User: The target is a bacterial response regulator transcription factor.

Target sequence: MKKYKVMIIDDDPVIRELLVINLQAKGYETLAMASGHEALEMFSQTVPDLILLDVMMPDIDGWEVLKIVRDHFEPDEVKILMLTAKNTERDKLIGKSILKADEYVTKPFDLPELFRLIEDLLGEQ

Starting nanobody sequence: QVQLVESGGALVQPGGSLRLSCAASGFDLSRSVMRWYRQAPGKEREWVAGMLFRVDFPSYEDSVKGRFTISRDDARNTVYLQMNSLKPEDTAVYYCNVTPRRYYWGQGTQVTVSS

The predicted pose of the binder on its target:
């Protein structure tokens, strides 16, 4: 059962594998990107329904990727969930208010809660 | 209503060149993601090349890298695919697609590479 395409952008291979295994078990089609540059290449090829986007990446950070996605895609076309080690409410508010991320999740994350948020973001059709 | 019209397909000899055009109406290409696909007879449609115009970031499928180049004319709201060193395996109907993925596929333009 493949209904939604979820892209994971995270330079940590452990996080990528964890998310891929669990997303595929839930029936999502997955695309796993190890860097911001890889993600930009994939955006030229296809458009996911949801992006799980790590903030801290060495080449292009997650905030810049978010900006690029919002320059090319509307929030009702592509949902974005940020994965961040940062715990500041100001950073979350700025991201939602100015940069138009849809949700934030702090690492380390609770998988059941993360998946509940993913289902909510993709919603009923 | 968004419409995409592909043109420029022709019969060419191996090693030849063609330039395909994708003209868009109802949508501003300068802020879009533009993608080229192709479909050979009996095959699935496959991605060939794409461009994130806001950041001028082109990408190409491995088999066409160095041979194909995306360019644009913002004044005409048109994207081009310059195809050099054409091979028989490039024979296909070529389609363009623009963000979001809800846009329709047009009729495409036939490229045939044959002696």
């Amino acid at each position: 059962m493949k209904k939604y395409k979820v892209m994971i952008i995270d330079d940590d291979p452990v996080i990528r594998e964890l998310l891929v295994i669990n997303l595929q078990a839930k029936g999502y089609e997955t695309l796993a990107m190890a860097s911001g540059h890889e993600a930009l290449e994939m955006f030229s090829q296809t458009v996911p329904d949801l992006i799980l986007l790590d903030v801290m990446m060495p080449d292009i950070d997650g905030w810049e990727v978010l900006k690029i996605v919002r320059d090319h895609f509307e929030p009702d076309e592509v949902k974005i969930l940020m994965l961040t080690a940062k715990n500041t409410e100001r950073d979350k508010l700025i991201g939602k208010s100015i940069l138009k991320a849809d949700e934030y999740v702090t690492k380390p994350f609770d998988l059941p809660e993360l998946f509940r948020l993913i289902e909510d973001l993709l919603g009923e059709q | 209503q968004v419409q995409l019209v592909e043109s420029g397909g022709a019969l060419v000899q191996p090693g030849g060149s063609l330039r395909l055009s994708c003209a868009a109406s109802g949508f501003d290409l300068s802020r879009s993601v533009m993608r080229w696909y192709r479909q050979a007879p009996g095959k699935e449609r496959e991605w060939v090349a794409g461009m994130l115009f806001r950041v001028d970031f082109p990408s190409y499928e491995d088999s066409v890298k160095g041979r194909f180049t995306i360019s644009r004319d913002d004044a005409r709201n048109t994207v081009y695919l310059q195809m050099n060193s054409l091979k028989p395996e490039d024979t296909a109907v070529y389609y363009c697609n623009v963000t979001p993925r809800r846009y329709y596929w047009g009729q495409g333009t036939q490229v045939t590479v044959s002696s």

All structures and binding outcomes here are predictions, with no affinity measurements behind them.

With each chain numbered sequentially, the first trial changes the binder's serine 32 to arginine in CDR1, and arginine 54 to lysine and valine 55 to isoleucine in CDR2. How does it fare?

Advisor: It is superior by the score and becomes the working design. Arg32 grazes the target's His72, as serine does. Lys54 keeps the packing against target Asp71 and His72 and the backbone hydrogen bond to His72. Ile55 still rests on target Ile68, perhaps more snugly with its extra carbon, but the contacts single out no change as the cause.

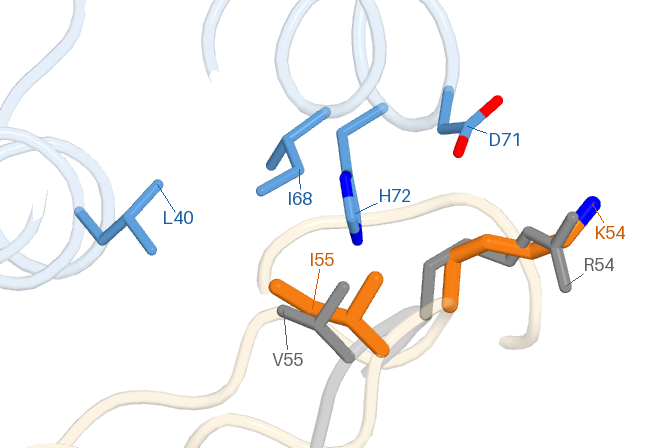
Arginine 54 to lysine and valine 55 to isoleucine near target Ile68, Asp71 and His72, with old side chains gray, new ones orange and target residues blue. Here and below, any dashes link polar atoms that lie close in one sampled model; the description keeps to bonds found in a majority of the models.

User: What about threonine 99 to phenylalanine, in CDR3?

Advisor: Predicted binding is about the same, so the working design stays. Thr99 lightly brushes the target's Val47 and Phe73, and the larger aromatic ring finds no lasting contact in this setting.

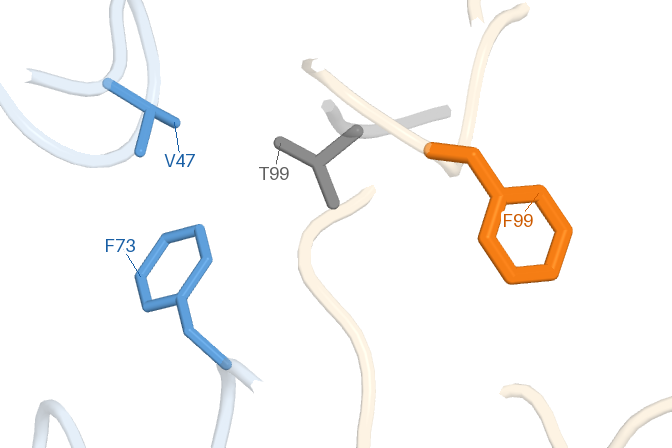
Threonine 99 to phenylalanine, with target Val47 and Phe73.

User: And lysine 54 to arginine, with proline 100 to arginine and arginine 101 to glycine in CDR3?

Advisor: The set is about level by the score and is not kept. Position 54 makes the same contacts either way. Arg100 trades proline's packing on target Phe73 for a faint touch on Glu77, while Gly101 turns a faint touch on Glu77 into a backbone hydrogen bond. Loss and gain may cancel.

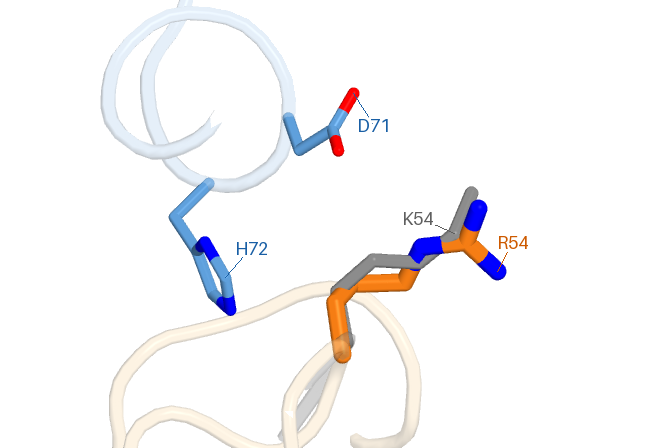
Lysine 54 to arginine, beside target Asp71 and His72.

User: What does tyrosine 103 to phenylalanine do in CDR3?

Advisor: It leaves predicted binding essentially unchanged, and tyrosine stays. Tyr103 has no stable partner here. Without its hydroxyl, the ring just reaches target Val47, and the binder's Arg35 gains packing on target Thr46, with no evident benefit.

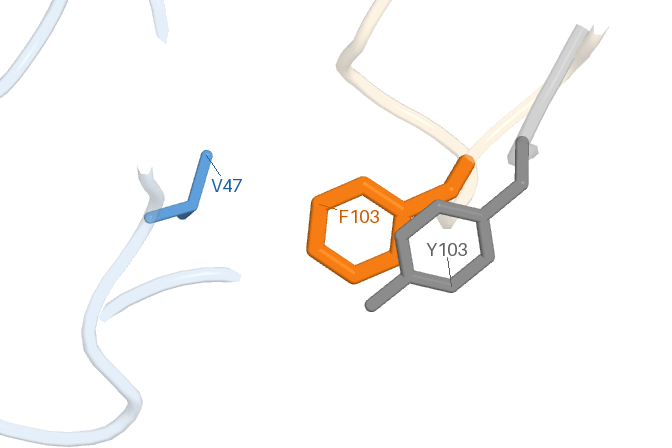
Tyrosine 103 to phenylalanine, near target Val47.

User: How does leucine 52 to asparagine, in CDR2, turn out?

Advisor: This is predicted to diminish binding greatly, and it is dropped. Leu52 lies against the target's Phe43, Ser44 and His72, whereas the variant cannot be placed reliably on the target. A polar amide is probably a poor substitute for a hydrocarbon side chain among those rings.

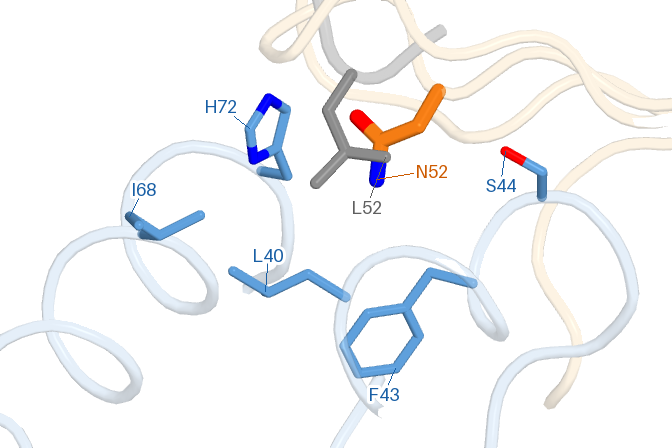
Leucine 52 to asparagine, with target Leu40, Phe43, Ser44 and His72.

User: And its neighbor, phenylalanine 53 to valine?

Advisor: Valine is superior by the score and joins the working design. Both side chains only skim the target's His72, so the contacts do not explain the gain. The smaller, branched residue may suit the shape of the loop.

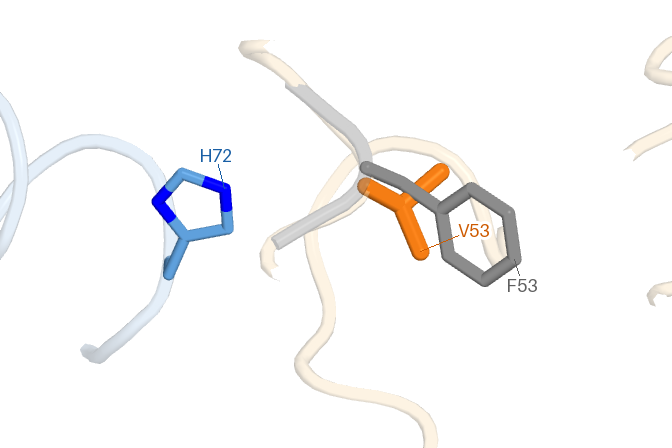
Phenylalanine 53 to valine, beside target His72.

User: Next come arginine 32 to histidine, methionine 51 to tyrosine in CDR2, and arginine 101 to lysine. What happens?

Advisor: Together they are inferior by the score and are discarded. In the current working design, Arg32 forms a salt bridge with target Glu77, and Arg101 packs against that same glutamate. His32 merely brushes target His72, Lys101 hardly reaches Glu77, and position 51 remains marginal at target Ser44. The binder's Leu52 shifts from target Leu40 to Ser44, and its Ser59 picks up target Glu41. The lost salt bridge is a plausible cause, though it is not isolated.

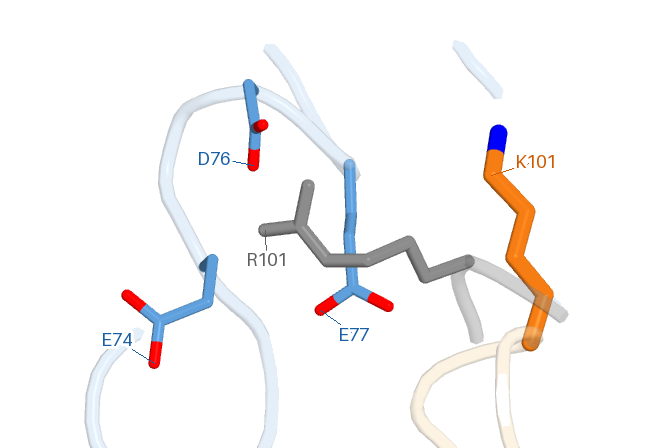
Arginine 101 to lysine, with target Glu74, Asp76 and Glu77.

User: How does tyrosine 103 to phenylalanine fare with Val53 in place?

Advisor: The score shows no real difference, so Tyr103 remains. Neither ring holds a steady contact with the target, which suggests the hydroxyl has little to do in this design.

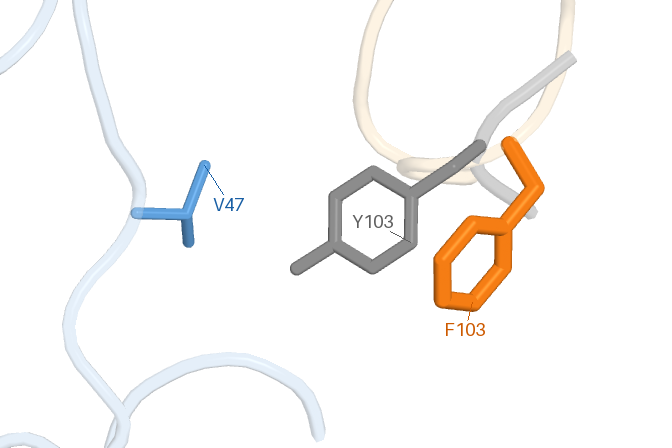
Tyrosine 103 to phenylalanine, with target Val47.

User: What of arginine 32 to glycine, glycine 50 to glutamate in CDR2, and arginine 101 to glutamate?

Advisor: The combination is far inferior by the score and is not carried forward. No dependable binding pose emerges. Both arginines that meet target Glu77 are gone, and Glu101 may be repelled by that acidic patch. Glu50 also adds bulk and charge where glycine sits close to target Ser44. Any of these could contribute.

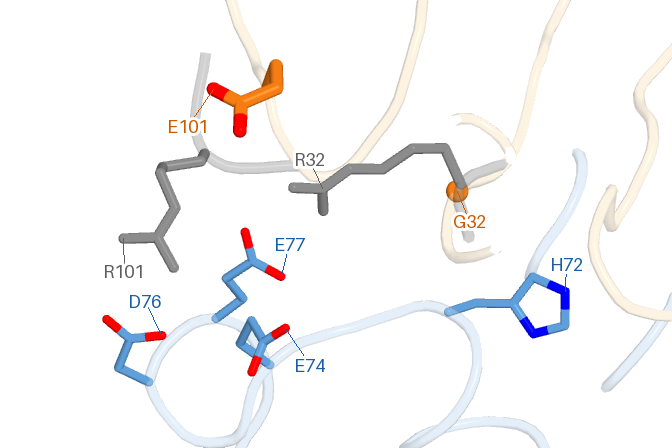
Arginine 101 to glutamate and arginine 32 to glycine, laid onto the earlier design's pose near target His72, Glu74, Asp76 and Glu77.

User: And arginine 35 to leucine in CDR1, serine 59 to arginine in CDR2, and tyrosine 103 to phenylalanine?

Advisor: These are predicted to diminish binding sharply, so the working design stands. Arg35 packs against the target's Ser44 and Gln45, which the shorter, nonpolar leucine scarcely reaches. Arg59 makes fuller contact than serine with target Glu41 and Ser44, Phe103 stays unengaged, and the binder's Leu52 moves from target Leu40 to Ser44. Since the change at 103 is neutral alone, suspicion falls on 35, 59 or both.

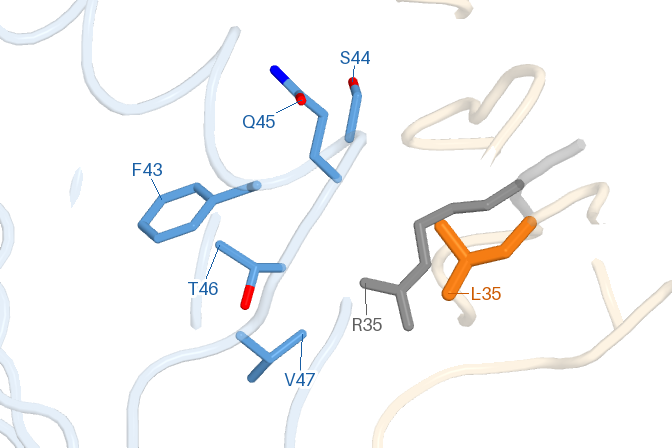
Arginine 35 to leucine, along target Phe43 through Val47.

User: What follows from leucine 52 to phenylalanine?

Advisor: By the score it is far inferior, and leucine stays. The ring retains leucine's contacts with target Leu40, Phe43 and His72 and adds Ile68, but the binder's Pro100 loses its packing on target Phe73 and Glu77. The extra bulk may shift the binder enough to loosen CDR3, so a local gain in contact can mislead.

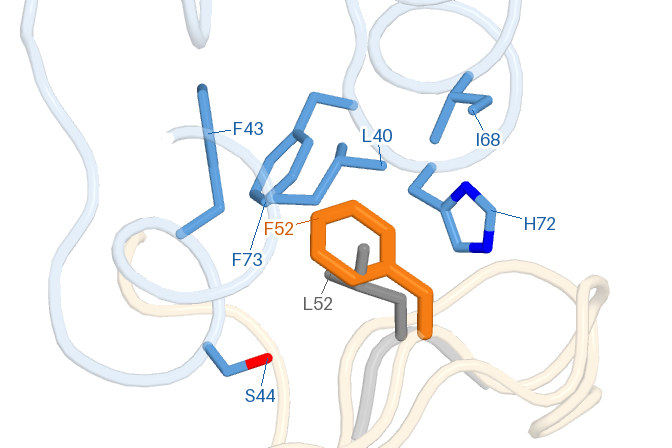
Leucine 52 to phenylalanine, among target Leu40, Phe43, Ile68 and His72.

User: What about arginine 32 to glutamine?

Advisor: That change is predicted to diminish binding and is left out. Neutral glutamine gives up the salt bridge to target Glu77 and only grazes His72. New packing of the binder's Ser59 on target Glu41 does not compensate. As a lone change, this supports a role for arginine's charge and reach.

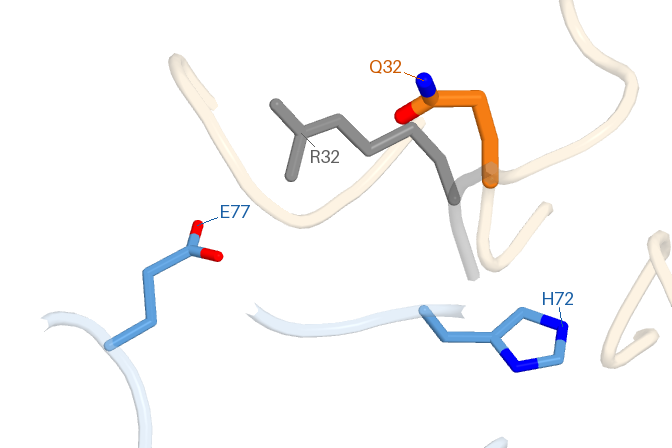
Arginine 32 to glutamine, with target His72 and Glu77.

User: And proline 100 to lysine?

Advisor: Lysine is predicted to boost binding, and the working design adopts it. Proline's packing on target Phe73 and Glu77 gives way to a slight touch on Glu77. However, the binder's Arg101 gains a backbone hydrogen bond to Glu77, and its Leu52 adds packing on target Ser44. Removing proline's rigid ring may let CDR3 settle differently, and a positive charge may suit the acidic surface nearby.

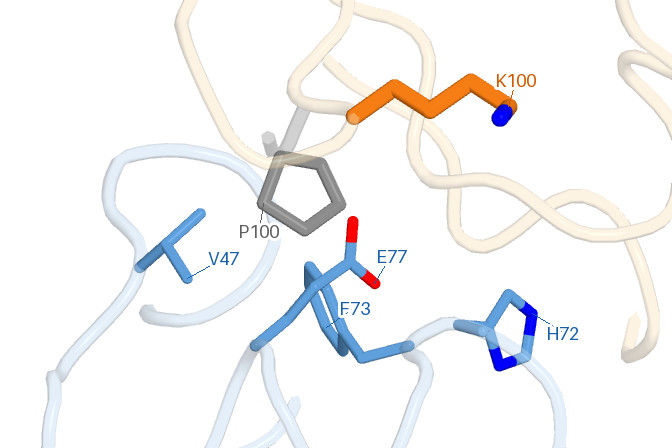
Proline 100 to lysine, near target Phe73 and Glu77.

User: How do arginine 31 to alanine in CDR1, arginine 32 to glycine and serine 59 to proline fare?

Advisor: They are far inferior by the score, and none is kept. The variant has no trustworthy pose. The changes remove Arg31's light contact with target Asp71 and His72, Arg32's salt bridge to Glu77, and the serine that now hydrogen bonds to target Ser44. Proline could also strain the backbone, but the effects cannot be separated.

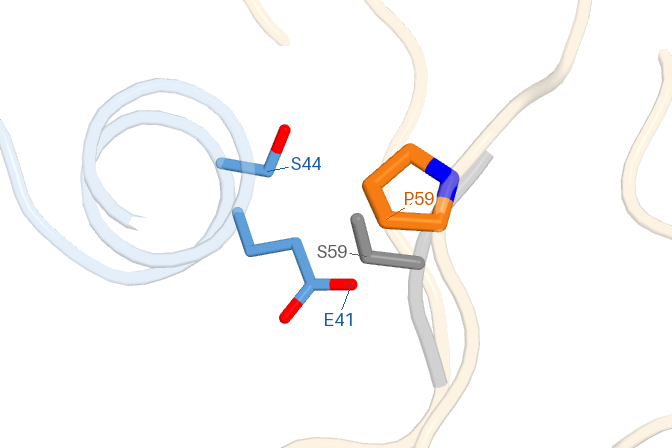
Serine 59 to proline, beside target Glu41 and Ser44.

User: What does arginine 101 to leucine do?

Advisor: It comes out inferior by the score, so arginine remains. Arg101 now has a salt bridge to target Asp76, plus packing and a backbone hydrogen bond with Glu77, while leucine holds no stable contact. The binder also loses Arg32's salt bridge, and Arg35's hold on target Gln45 and the Phe43 backbone. Thr99 and Lys100 gain packing on target Phe73 and Glu74, respectively, which suggests a shift to a less favorable fit.

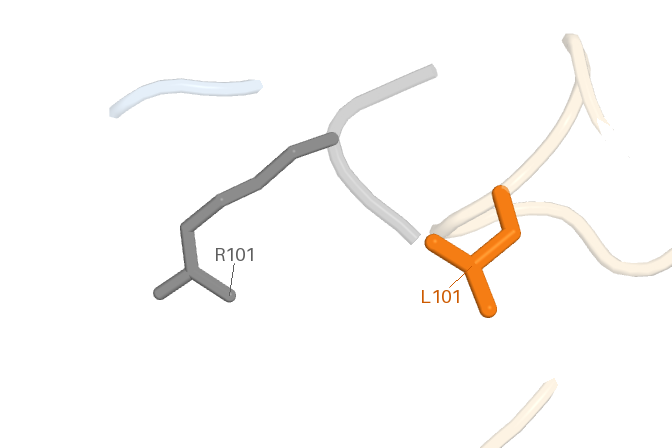
Arginine 101 to leucine, with the old binder laid onto the new pose and no target residue close enough to draw.

User: How does threonine 99 to phenylalanine fare on the present working design?

Advisor: Here it is superior by the score and is carried forward. Thr99 packs only against target Val47, whereas Phe99 spans Val47, Phe73 and Glu77. The binder's Tyr103 also settles onto Val47 and hydrogen bonds to its backbone. The same change is neutral before Val53 and Lys100 arrive, so context matters. Perhaps losing the neighboring proline lets the ring reach this largely hydrophobic patch.

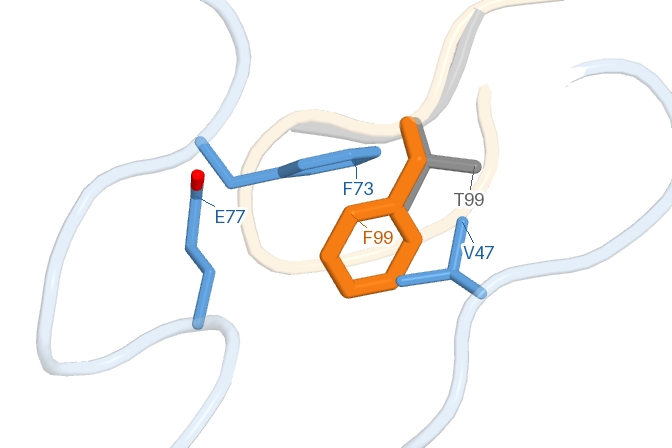
Threonine 99 to phenylalanine, with target Val47, Phe73 and Glu77.

User: And arginine 32 to glycine, glycine 50 to aspartate and serine 59 to asparagine?

Advisor: This trio is predicted to diminish binding severely and is set aside. The complex is too uncertain to assign new contacts. Gly32 cannot form the salt bridge to target Glu77. Gly50 lightly touches target Ser44, and Ser59 both Glu41 and Ser44, so larger replacements might crowd that helix.

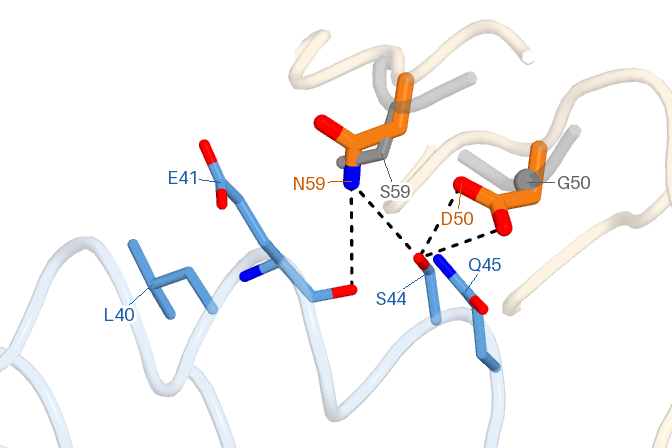
Serine 59 to asparagine and glycine 50 to aspartate, near target Glu41, Ser44 and Gln45.

User: What about leucine 52 to histidine?

Advisor: Histidine is far inferior by the score and is not adopted. It preserves packing on target Leu40, Phe43 and His72, loses Ser44, and adds a hydrogen bond to the Leu40 backbone, while the binder's Ser59 gains target Glu41. Burying a polar ring here probably costs more than the hydrogen bond returns.

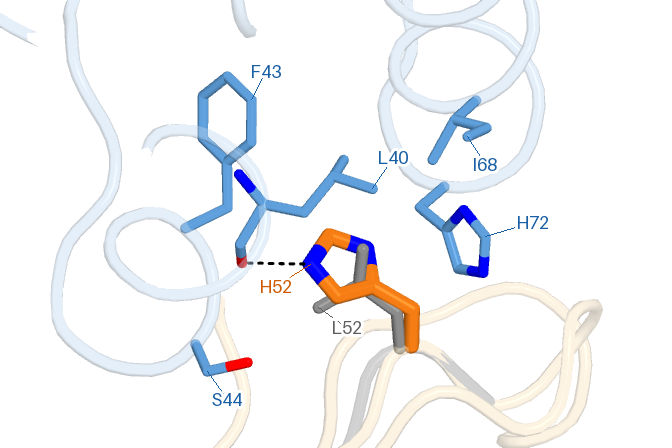
Leucine 52 to histidine, among target Leu40, Phe43, Ser44 and His72.

User: Which design is best overall, and what does this target want from a binder?

Advisor: The best is the working design that gains Phe99, far superior to the start by the score and with a confidently predicted interface: QVQLVESGGALVQPGGSLRLSCAASGFDLSRRVMRWYRQAPGKEREWVAGMLVKIDFPSYEDSVKGRFTISRDDARNTVYLQMNSLKPEDTAVYYCNVFKRRYYWGQGTQVTVSS

It carries serine 32 to arginine, phenylalanine 53 to valine, arginine 54 to lysine, valine 55 to isoleucine, threonine 99 to phenylalanine and proline 100 to lysine.

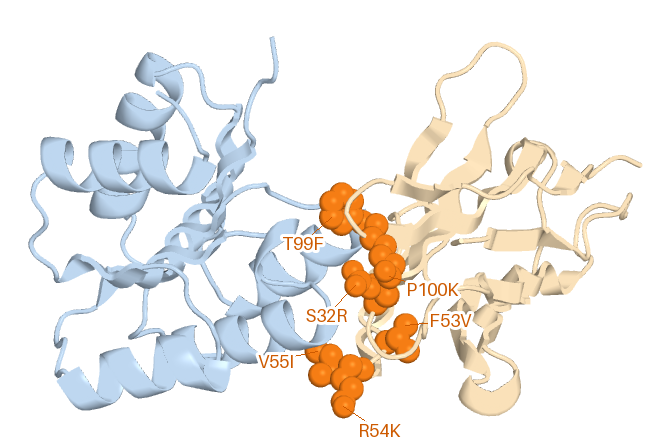
The whole final complex, with the target pale blue, the binder pale orange and side chains that differ from the start as orange spheres.

The predictions favor a closely fitted hydrophobic center. The binder's Leu52 sits against target Leu40, Phe43, Ser44 and His72. Around it, binder Val33 meets His72 and Phe73, Ile55 meets Ile68 and His72, and Phe57 covers His37, Leu40 and Glu41. Valine is preferred to phenylalanine at 53, and a ring at 99 helps once Val53 and Lys100 are present.

They also favor polar anchors, with binder Arg32 and Arg101 facing the target's acidic Glu77 and Asp76. Binder Arg35, Tyr103 and the framework residues Tyr37 and Trp47 hydrogen bond to the target backbone between Phe43 and Val47, while positions 53 and 54 make backbone hydrogen bonds to target His72.

They disfavor polar or aromatic replacements for Leu52, giving up Arg32, and leucine at 101. Acidic residues at 50 or 101, leucine at 35 and replacements for Ser59 also look risky, though that evidence comes only from combined changes.